Interviewer: The target is a PBP domain-containing protein from Cellvibrionales, possibly just one domain of it, and the binder is a 65-residue minibinder.

Target sequence: MRALPFLAWLAIVALSANASAEPILIHNPDLQGEDFSTRSLVKVYAMQKRVWSDGTAVRVFVMPDDSETHRQFVADYLRMQPYQLNRLWHRLVFSGTGTRPREVNSVKEMIEQVRNTPGAIGYIDSADAGAVDAAMKTGSDHE

Starting binder: MNLIEMFEAFLRFFGFIEEDEEYFDHDDDEEDFLIMLFEIFMEDLGIEVTPEVKEELREYLESRR

Computed backbone of the complex, before any changes:
Amino acid sequence: MRALPFLAWLAIVALSANASAEPILIHNPDLQGEDFSTRSLVKVYAMQKRVWSDGTAVRVFVMPDDSETHRQFVADYLRMQPYQLNRLWHRLVFSGTGTRPREVNSVKEMIEQVRNTPGAIGYIDSADAGAVDAAMKTGSDHE
Amino acid sequence: MNLIEMFEAFLRFFGFIEEDEEYFDHDDDEEDFLIMLFEIFMEDLGIEVTPEVKEELREYLESRR
């Protein structure tokens, strides 16, 4: 009956392997009370919603198309795949009715741009949530 | 399911309309956007959205404005 340490190791590995990273929407700390529903975010990320309800210009930041965090965010928040969003951007740019969002190449850059850019919106992996202020996350406290 | 019914399901999937919602606020630019987005999804299914169908979709959206 010496299988318990091995079975415990297998359970820990299986549990860790089954742990899902969750994408977290982040926004400029001064941007509060906005609608982040799928319908609103689809228009935001398609560069069609250009002004927040408080009058601030929308500034969208994305990770590279092939990043896992990007794929998870686009699936979970926009209900799309990255190739569908790319096809949408391509058509909007080609027709002259839209632009591509600004791309960042690291979690650090994403956090810095969103923290320091009025009207900014972006995302991170939940594993990096400790690197952002509470005011940058949905449901942050207000005075 | 016909293309209008598929379009309605698409709109509900993204939350642009609710089950009990007869009208929703939108303009001509949003109509163009929704039809373009729908076309991208239909292409994944191998379904062409012809100019005639796009006009039917626009008439549908305007009836709900």

What is the site like?

Designer: It is mostly helical, with a hydrophobic patch, including Val42, Met80 and Leu88, bordered by positively charged Arg39, Lys43, Arg79, Arg87 and Arg91. All structures and binding outcomes here are computed from models, not measured. Replaced residues are always the binder's, and the partners they touch are the target's.

Interviewer: Leu37, in the binder's second helix, only grazes Val42, Met80 and Leu88. Does Leu37→Tyr improve predicted affinity?

Designer: No, predicted affinity is much poorer. Tyrosine packs against all three, but the binder's Phe14 loses Val42 and Met80, and its Met36 loses Leu88. The larger ring probably crowds its neighbors.

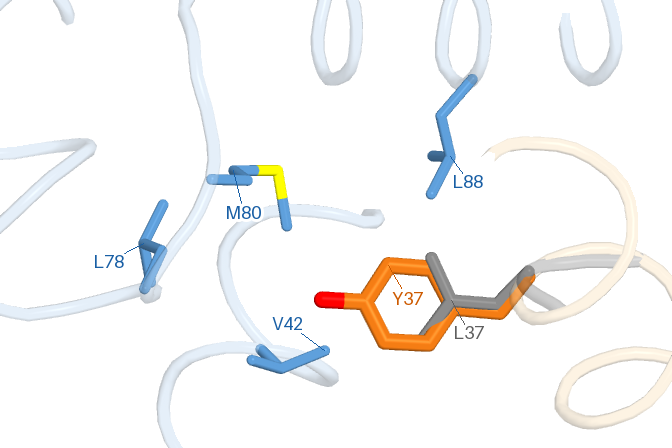
Leu37→Tyr near Val42, Met80 and Leu88, with the old side chain gray, the new one orange and target residues blue. Only one of the repeated predictions is pictured each time, with dashes for its possible hydrogen bonds; some don't hold up in repeat predictions, and the text doesn't count them.

Interviewer: Asp32, in the same helix, has no steady target contact. Is Asp32→Ser predicted to be an improvement?

Designer: No, a large step backward. Serine makes no steady contact either, yet the binder's Phe14 loses Val42 and Met80, and its Phe41 loses Met80. The effect looks indirect, perhaps because serine supports helices poorly.

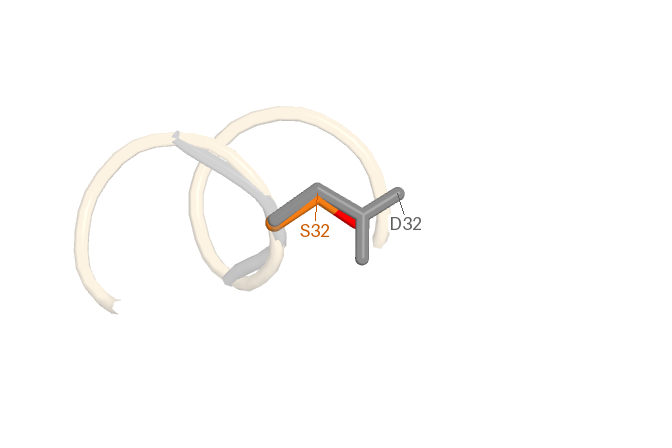
Asp32→Ser, with no target residue near enough to draw.

Interviewer: Asp44, further along that helix, hydrogen-bonds to Tyr83 and Gln84, rests against Tyr83 and forms a salt bridge with Arg87. With Asp44→Gln, does predicted binding go down?

Designer: Yes, it drops sharply, and the model cannot place the binder reliably. Losing the charge may matter, but there are no dependable contacts to explain the result.

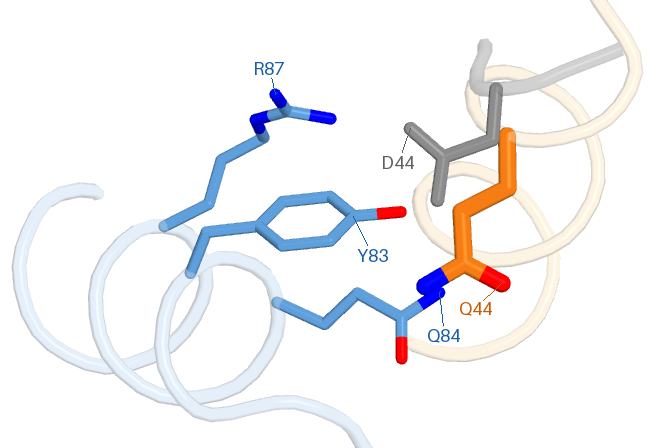
Asp44→Gln laid onto the earlier pose, beside Tyr83, Gln84 and Arg87.

Interviewer: Phe13 in the first helix touches Arg79, Phe16 in the loop touches Arg39 and Lys43, and Phe33 in the second helix contacts Val42, Lys43, Ala46, Gln48 and Leu88. Would Phe13→Tyr + Phe16→Met + Phe33→Tyr outcompete the running best?

Designer: No, it is predicted to lose badly. The binder docks differently, with Tyr13 at Arg91, Met16 on Leu88, and Tyr33 against Arg79 and Met80, hydrogen-bonded to Leu78's backbone. No single replacement can be blamed.

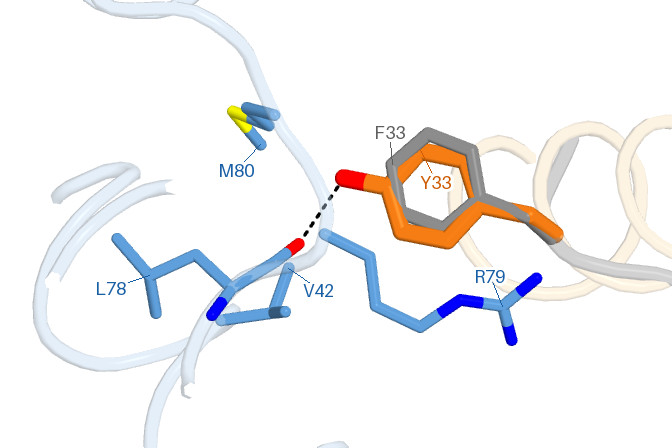
Phe33→Tyr near Val42, Leu78, Arg79 and Met80.

Interviewer: Ile40, in the second helix, lies against Gln84, Arg87, Leu88 and Arg91. Does the Ile40→Glu variant hold onto the target as well?

Designer: No, it is predicted to hold less well. Glutamate forms salt bridges with both arginines but no longer packs against Gln84. Those bridges probably don't repay the cost of putting a charge beside Leu88.

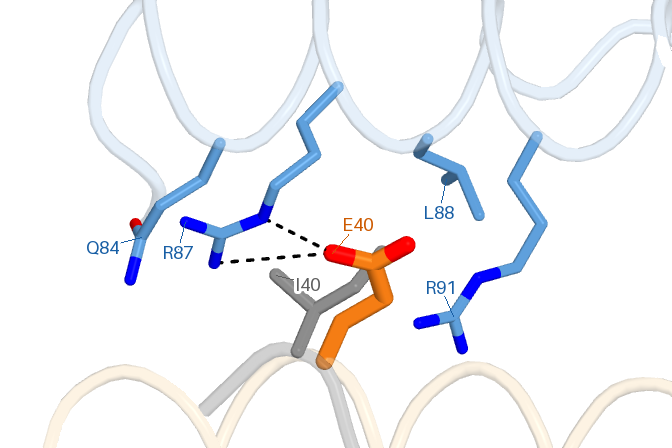
Ile40→Glu among Gln84, Arg87, Leu88 and Arg91.

Interviewer: Phe16 rests on Arg39 and Lys43, Leu37 skims the hydrophobic patch, and Asp44 engages Tyr83, Gln84 and Arg87. Does Phe16→Gln + Leu37→Phe + Asp44→Asn give better affinity?

Designer: No, far poorer predicted affinity, in a different pose. Gln16 moves to Gln84, Phe37 sits on Ala46, Gln48 and Leu88, and Asn44 just brushes Gln48. Removing a ring and a charge while adding bulk may together unsettle the original fit.

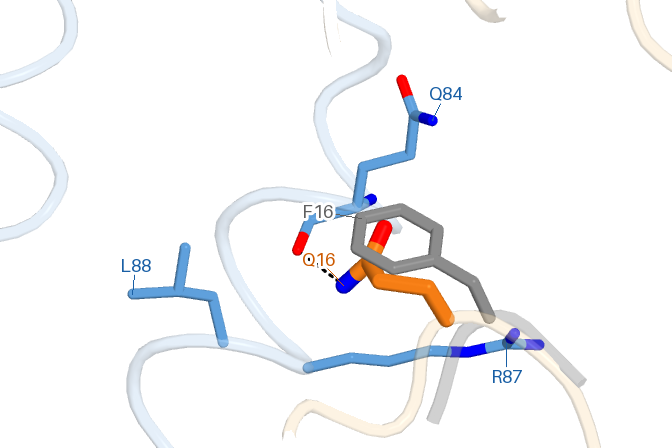
Phe16→Gln near Gln84, Arg87 and Leu88.

Interviewer: In the first helix, Leu3 has no steady contact and Phe13 touches Arg79. Phe14 packs against Val42, Arg79 and Met80 and makes a backbone-to-backbone hydrogen bond with Arg39. Is Leu3→Ile + Phe13→Tyr + Phe14→Leu an improvement?

Designer: Yes, a predicted improvement, and all three carry forward in the new running best. Tyr13 keeps its packing and backbone hydrogen bond with Arg79 and adds Trp9, Leu10 and Val13. Leu14 keeps only the bond to Arg39, and Ile3 stays off the interface. The added packing may help, but the credit can't be divided.

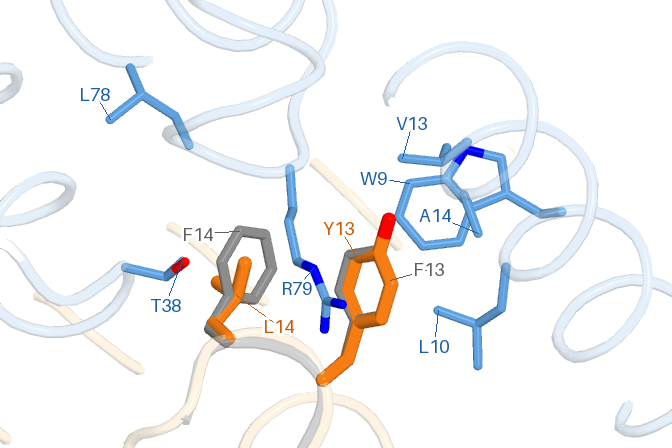
Phe14→Leu and Phe13→Tyr near Trp9, Leu10, Val13, Thr38 and Arg79.

Interviewer: In the second helix, Met36 covers Leu88, Arg91 and Leu92, Glu39 pairs with Arg91, and Ile40 sits against Gln84, Arg87, Leu88 and Arg91. With Met36→Glu + Glu39→Ser + Ile40→Val, does binding go down?

Designer: Yes, predicted binding falls steeply. Val40 keeps the same partners, Ser39 hardly reaches Arg91, and Glu36 trades the leucines for a salt bridge with Arg91. The binder's Lys54 also approaches that like-charged arginine. Lost packing and repulsion could both contribute.

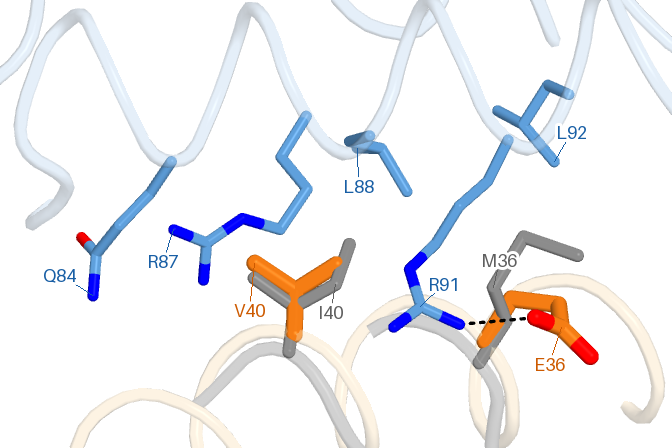
Ile40→Val and Met36→Glu beside Gln84, Arg87, Leu88, Arg91 and Leu92.

Interviewer: Along that helix, Glu30 pairs with Lys43, Ile40 has those same partners, and Leu45 touches Trp9. Would Glu30→Pro + Ile40→Val + Leu45→Ile outcompete the running best?

Designer: No, it is expected to lose by a wide margin. The pose changes, taking Val40 to Arg39 and Lys43 and leaving Pro30 and Ile45 without steady partners. Proline removes a charge and can distort a helix, though its share is unknown.

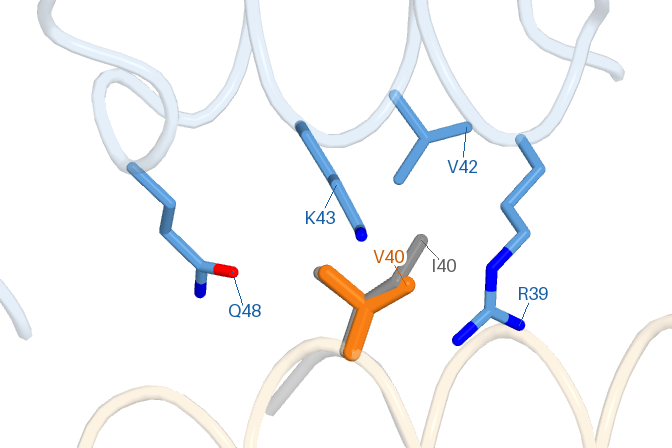
Ile40→Val near Arg39, Val42, Lys43 and Gln48.

Interviewer: In the current running best, Asp44 still engages Tyr83, Gln84 and Arg87. Does Asp44→Gln hold on as well in this background?

Designer: Yes, about as well, by prediction. Glutamine gives up the Arg87 salt bridge but keeps both hydrogen bonds and the Tyr83 packing. The charge seems dispensable here, although the same replacement fared badly in the starting design. Asp44 stays.

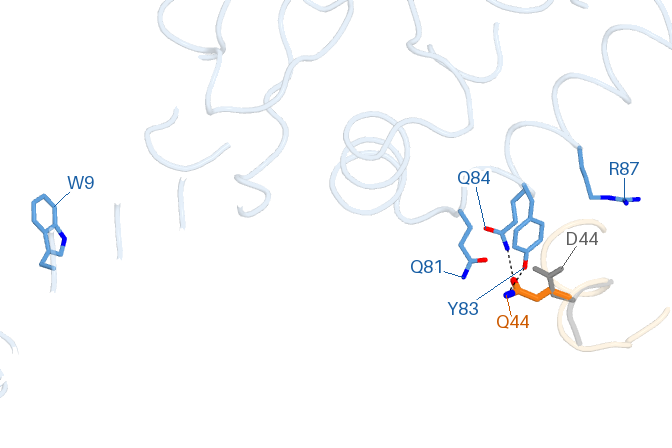
Asp44→Gln near Trp9, Gln81, Tyr83, Gln84 and Arg87.

Interviewer: Met36 lies across Leu88, Arg91 and Leu92. Does Met36→Glu alone give better affinity?

Designer: No, predicted affinity is far poorer. Glutamate packs and pairs with Arg91 but abandons both leucines, suggesting that hydrophobic cover is worth more here than a salt bridge. This replacement could suffice to explain the earlier loss in combination.

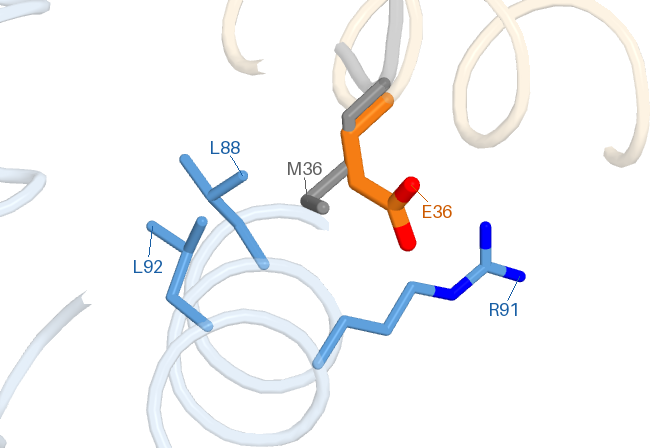
Met36→Glu beside Leu88, Arg91 and Leu92.

Interviewer: Leu14 bonds to Arg39's backbone, Phe41 in the second helix touches Trp9 and Met80, and Leu45 touches Trp9. Is Leu14→Tyr + Phe41→His + Leu45→Glu an improvement?

Designer: No, a large predicted step backward. Tyr14 adds packing on Thr38, Val42 and Arg79, and hydrogen bonds to the backbones of Leu78 and Arg79. But His41 keeps only Met80, and Glu45 has no steady partner. Losing hydrophobic side chains near Trp9 may outweigh those gains.

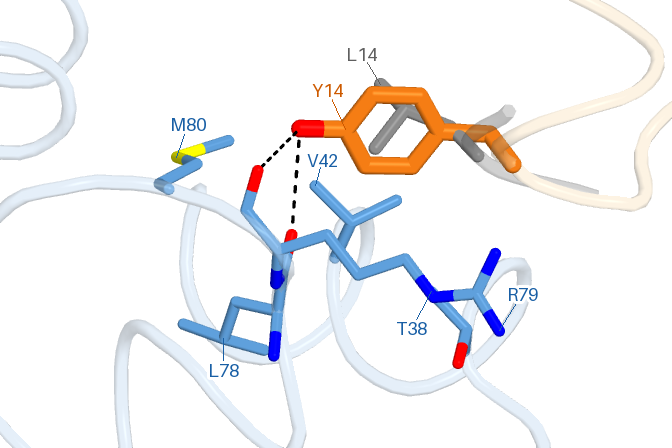
Leu14→Tyr among Thr38, Val42, Leu78, Arg79 and Met80.

Interviewer: Ala9 in the first helix touches Phe6, Asp25 in the loop grazes Arg39, and Phe33 covers Val42, Ala46, Gln48 and Leu88. With Ala9→Pro + Asp25→Ile + Phe33→Ser, does binding go down?

Designer: Yes, predicted binding drops heavily and the binder reorients. Pro9 loses contact, Ile25 skims Tyr83, and Ser33 moves to Met80 and Gln84. Either the helix-breaking proline or the missing ring could plausibly be responsible.

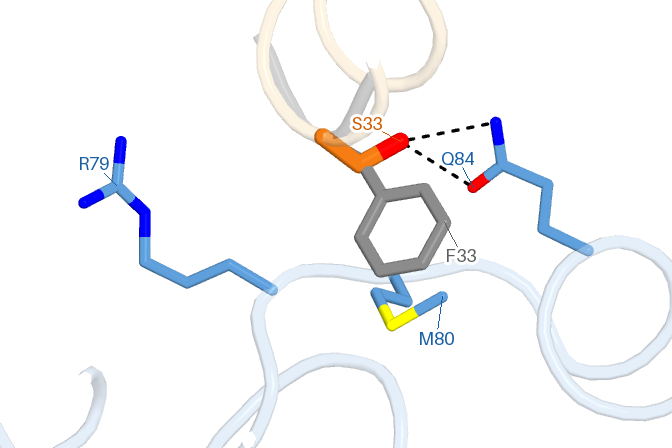
Phe33→Ser near Arg79, Met80 and Gln84.

Interviewer: Glu39 forms a salt bridge with Arg91. Would Glu39→Ser alone outcompete the running best?

Designer: Plausibly not; they look evenly matched in the prediction. Serine scarcely touches Arg91, so that bridge seems to add little, perhaps because the binder's Glu43 also pairs with this arginine. Glu39 stays.

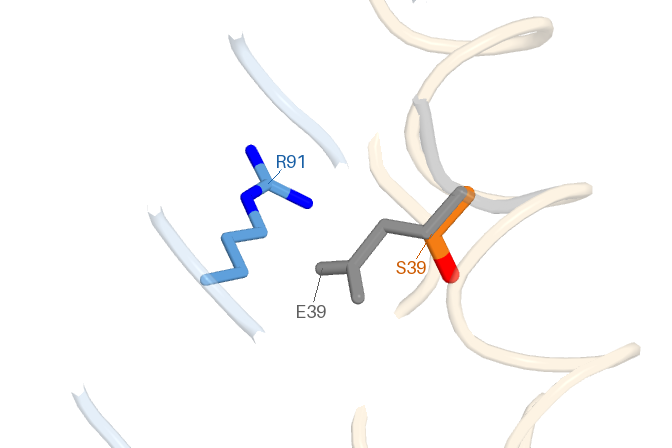
Glu39→Ser beside Arg91.

Interviewer: Glu39 pairs with Arg91, Ile40 packs against Gln84, Arg87, Leu88 and Arg91, and Glu43, one turn on, pairs with both arginines. Does Glu39→Pro + Ile40→Ala + Glu43→Asp hold on as well?

Designer: No, it is predicted to hold far less well, and no reliable pose emerges. A proline within the helix and two shortened side chains could all contribute, but there are no trustworthy contacts to check.

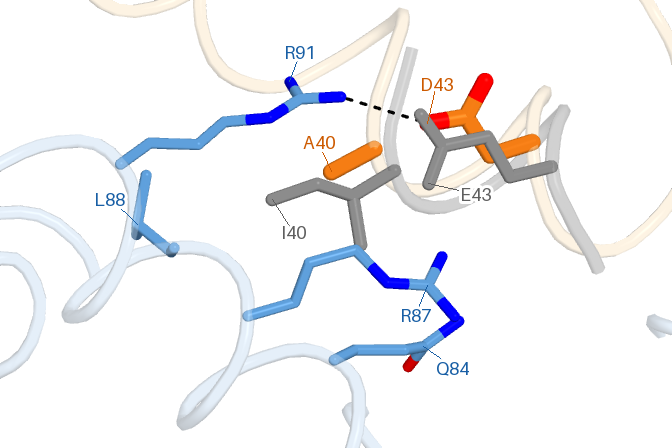
Ile40→Ala and Glu43→Asp with Gln84, Arg87, Leu88 and Arg91.

Interviewer: Back to Met36, over Leu88, Arg91 and Leu92. Does Met36→Ile give better affinity?

Designer: No, poorer predicted affinity, though the loss is smaller than with glutamate. Isoleucine keeps Leu88 and Arg91 but misses Leu92, and the binder's Glu30 loses its bridge to Lys43. The position seems to need reach as well as hydrophobicity.

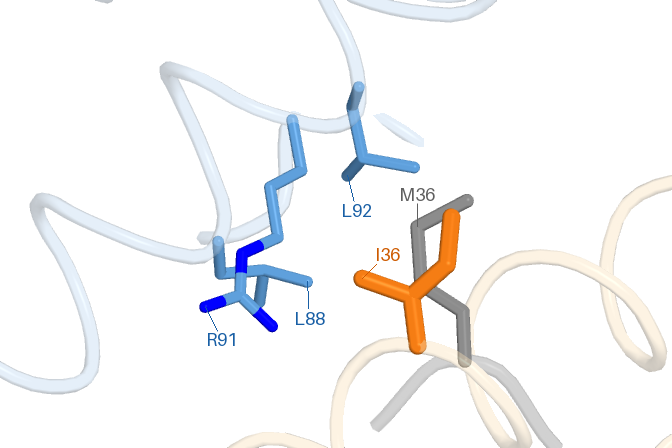
Met36→Ile beside Leu88, Arg91 and Leu92.

Interviewer: Leu45 leans on Trp9. Is Leu45→Ala an improvement?

Designer: No, a major step backward in the prediction. Alanine has no steady contact, and the binder's Leu37 loses Met80. Leucine may both cover Trp9 and brace nearby packing; the isoleucine and glutamate variants also lacked that contact.

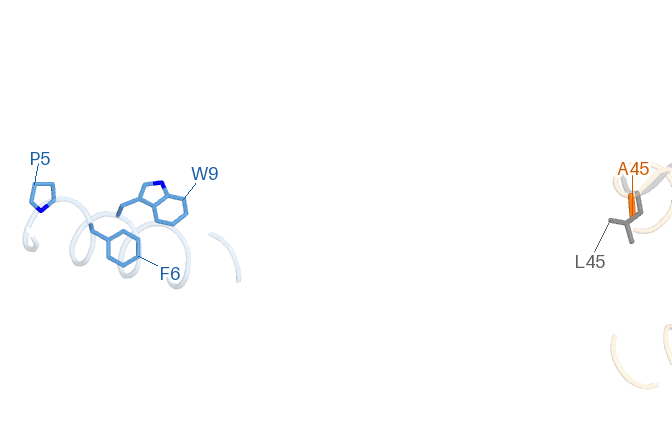
Leu45→Ala near Pro5, Phe6 and Trp9.

Interviewer: Glu43 bridges Arg87 and Arg91. With Glu43→Asp alone, does binding go down?

Designer: Yes, predicted binding drops. Aspartate has the same charge but keeps neither bridge, probably because it is one carbon too short.

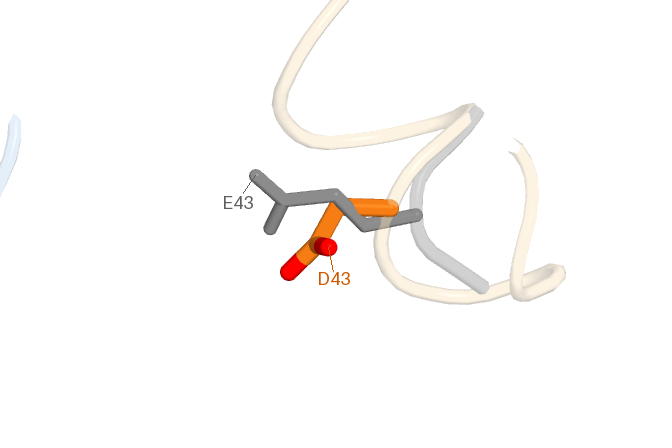
Glu43→Asp, with no target residue close enough to show.

Interviewer: His26, in the loop, has no steady target contact. Would His26→Phe outcompete the running best?

Designer: Yes, the prediction says it plausibly would, so it is kept. Phenylalanine only brushes Arg39, too little to explain the gain. It might steady the loop.

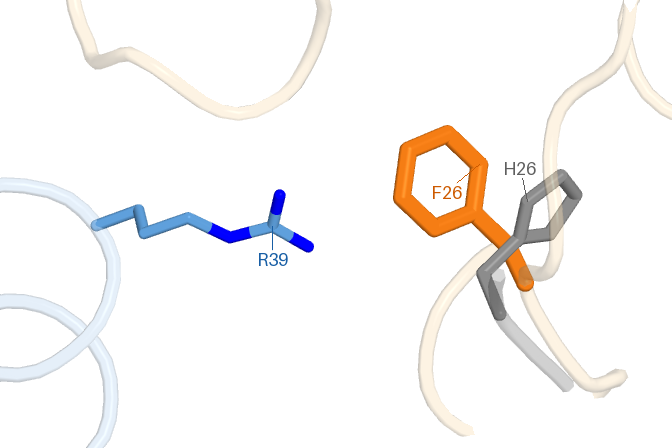
His26→Phe near Arg39.

Interviewer: Which design is best overall?

Designer: The one carrying Leu3→Ile + Phe13→Tyr + Phe14→Leu + His26→Phe. It is predicted to bind better than the start, with a confidently modeled interface. The contacts with the target's Trp9 are not seen in this model, so they are less certain.

Final binder: MNIIEMFEAFLRYLGFIEEDEEYFDFDDDEEDFLIMLFEIFMEDLGIEVTPEVKEELREYLESRR

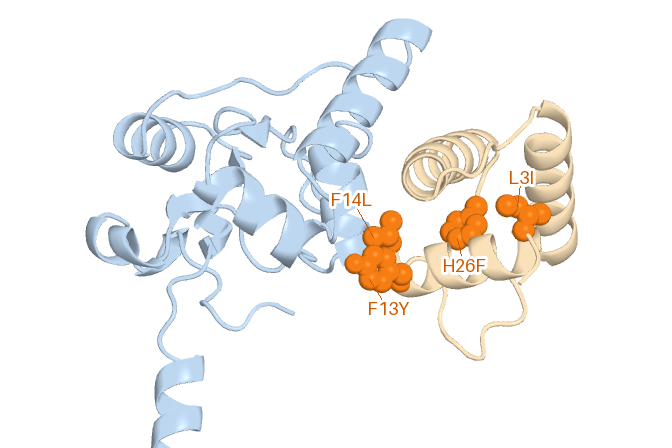
The final complex, with the target pale blue, the binder pale orange and the replaced side chains as orange spheres.

Interviewer: What does this target want from a binder?

Designer: The predictions favor a hydrophobic face on the second helix: Phe33 over Val42, Ala46 and Leu88, a long Met36 reaching Leu92, a modestly sized Leu37, nonpolar Ile40, and Phe41 on Met80, with Leu45 retained nearby. The binder's Tyr13 and Leu14 supply backbone hydrogen bonds to Arg79 and Arg39, and its Phe16 covers Arg39, Val42 and Lys43. The favored design also has phenylalanine at loop position 26.

Around that face, the predictions favor polar side chains that reach their partners: Glu43 for Arg87 and Arg91, and Asp44, or glutamine in the improved background, for Tyr83 and Gln84. Glu30 pairs with Lys43, while the charge at binder position 39 looks optional. They disfavor acids at 36 or 40, tyrosine at 37, shorter side chains at 43 or 45, and serine at 32. Helix prolines also look risky, though they appear only alongside other replacements.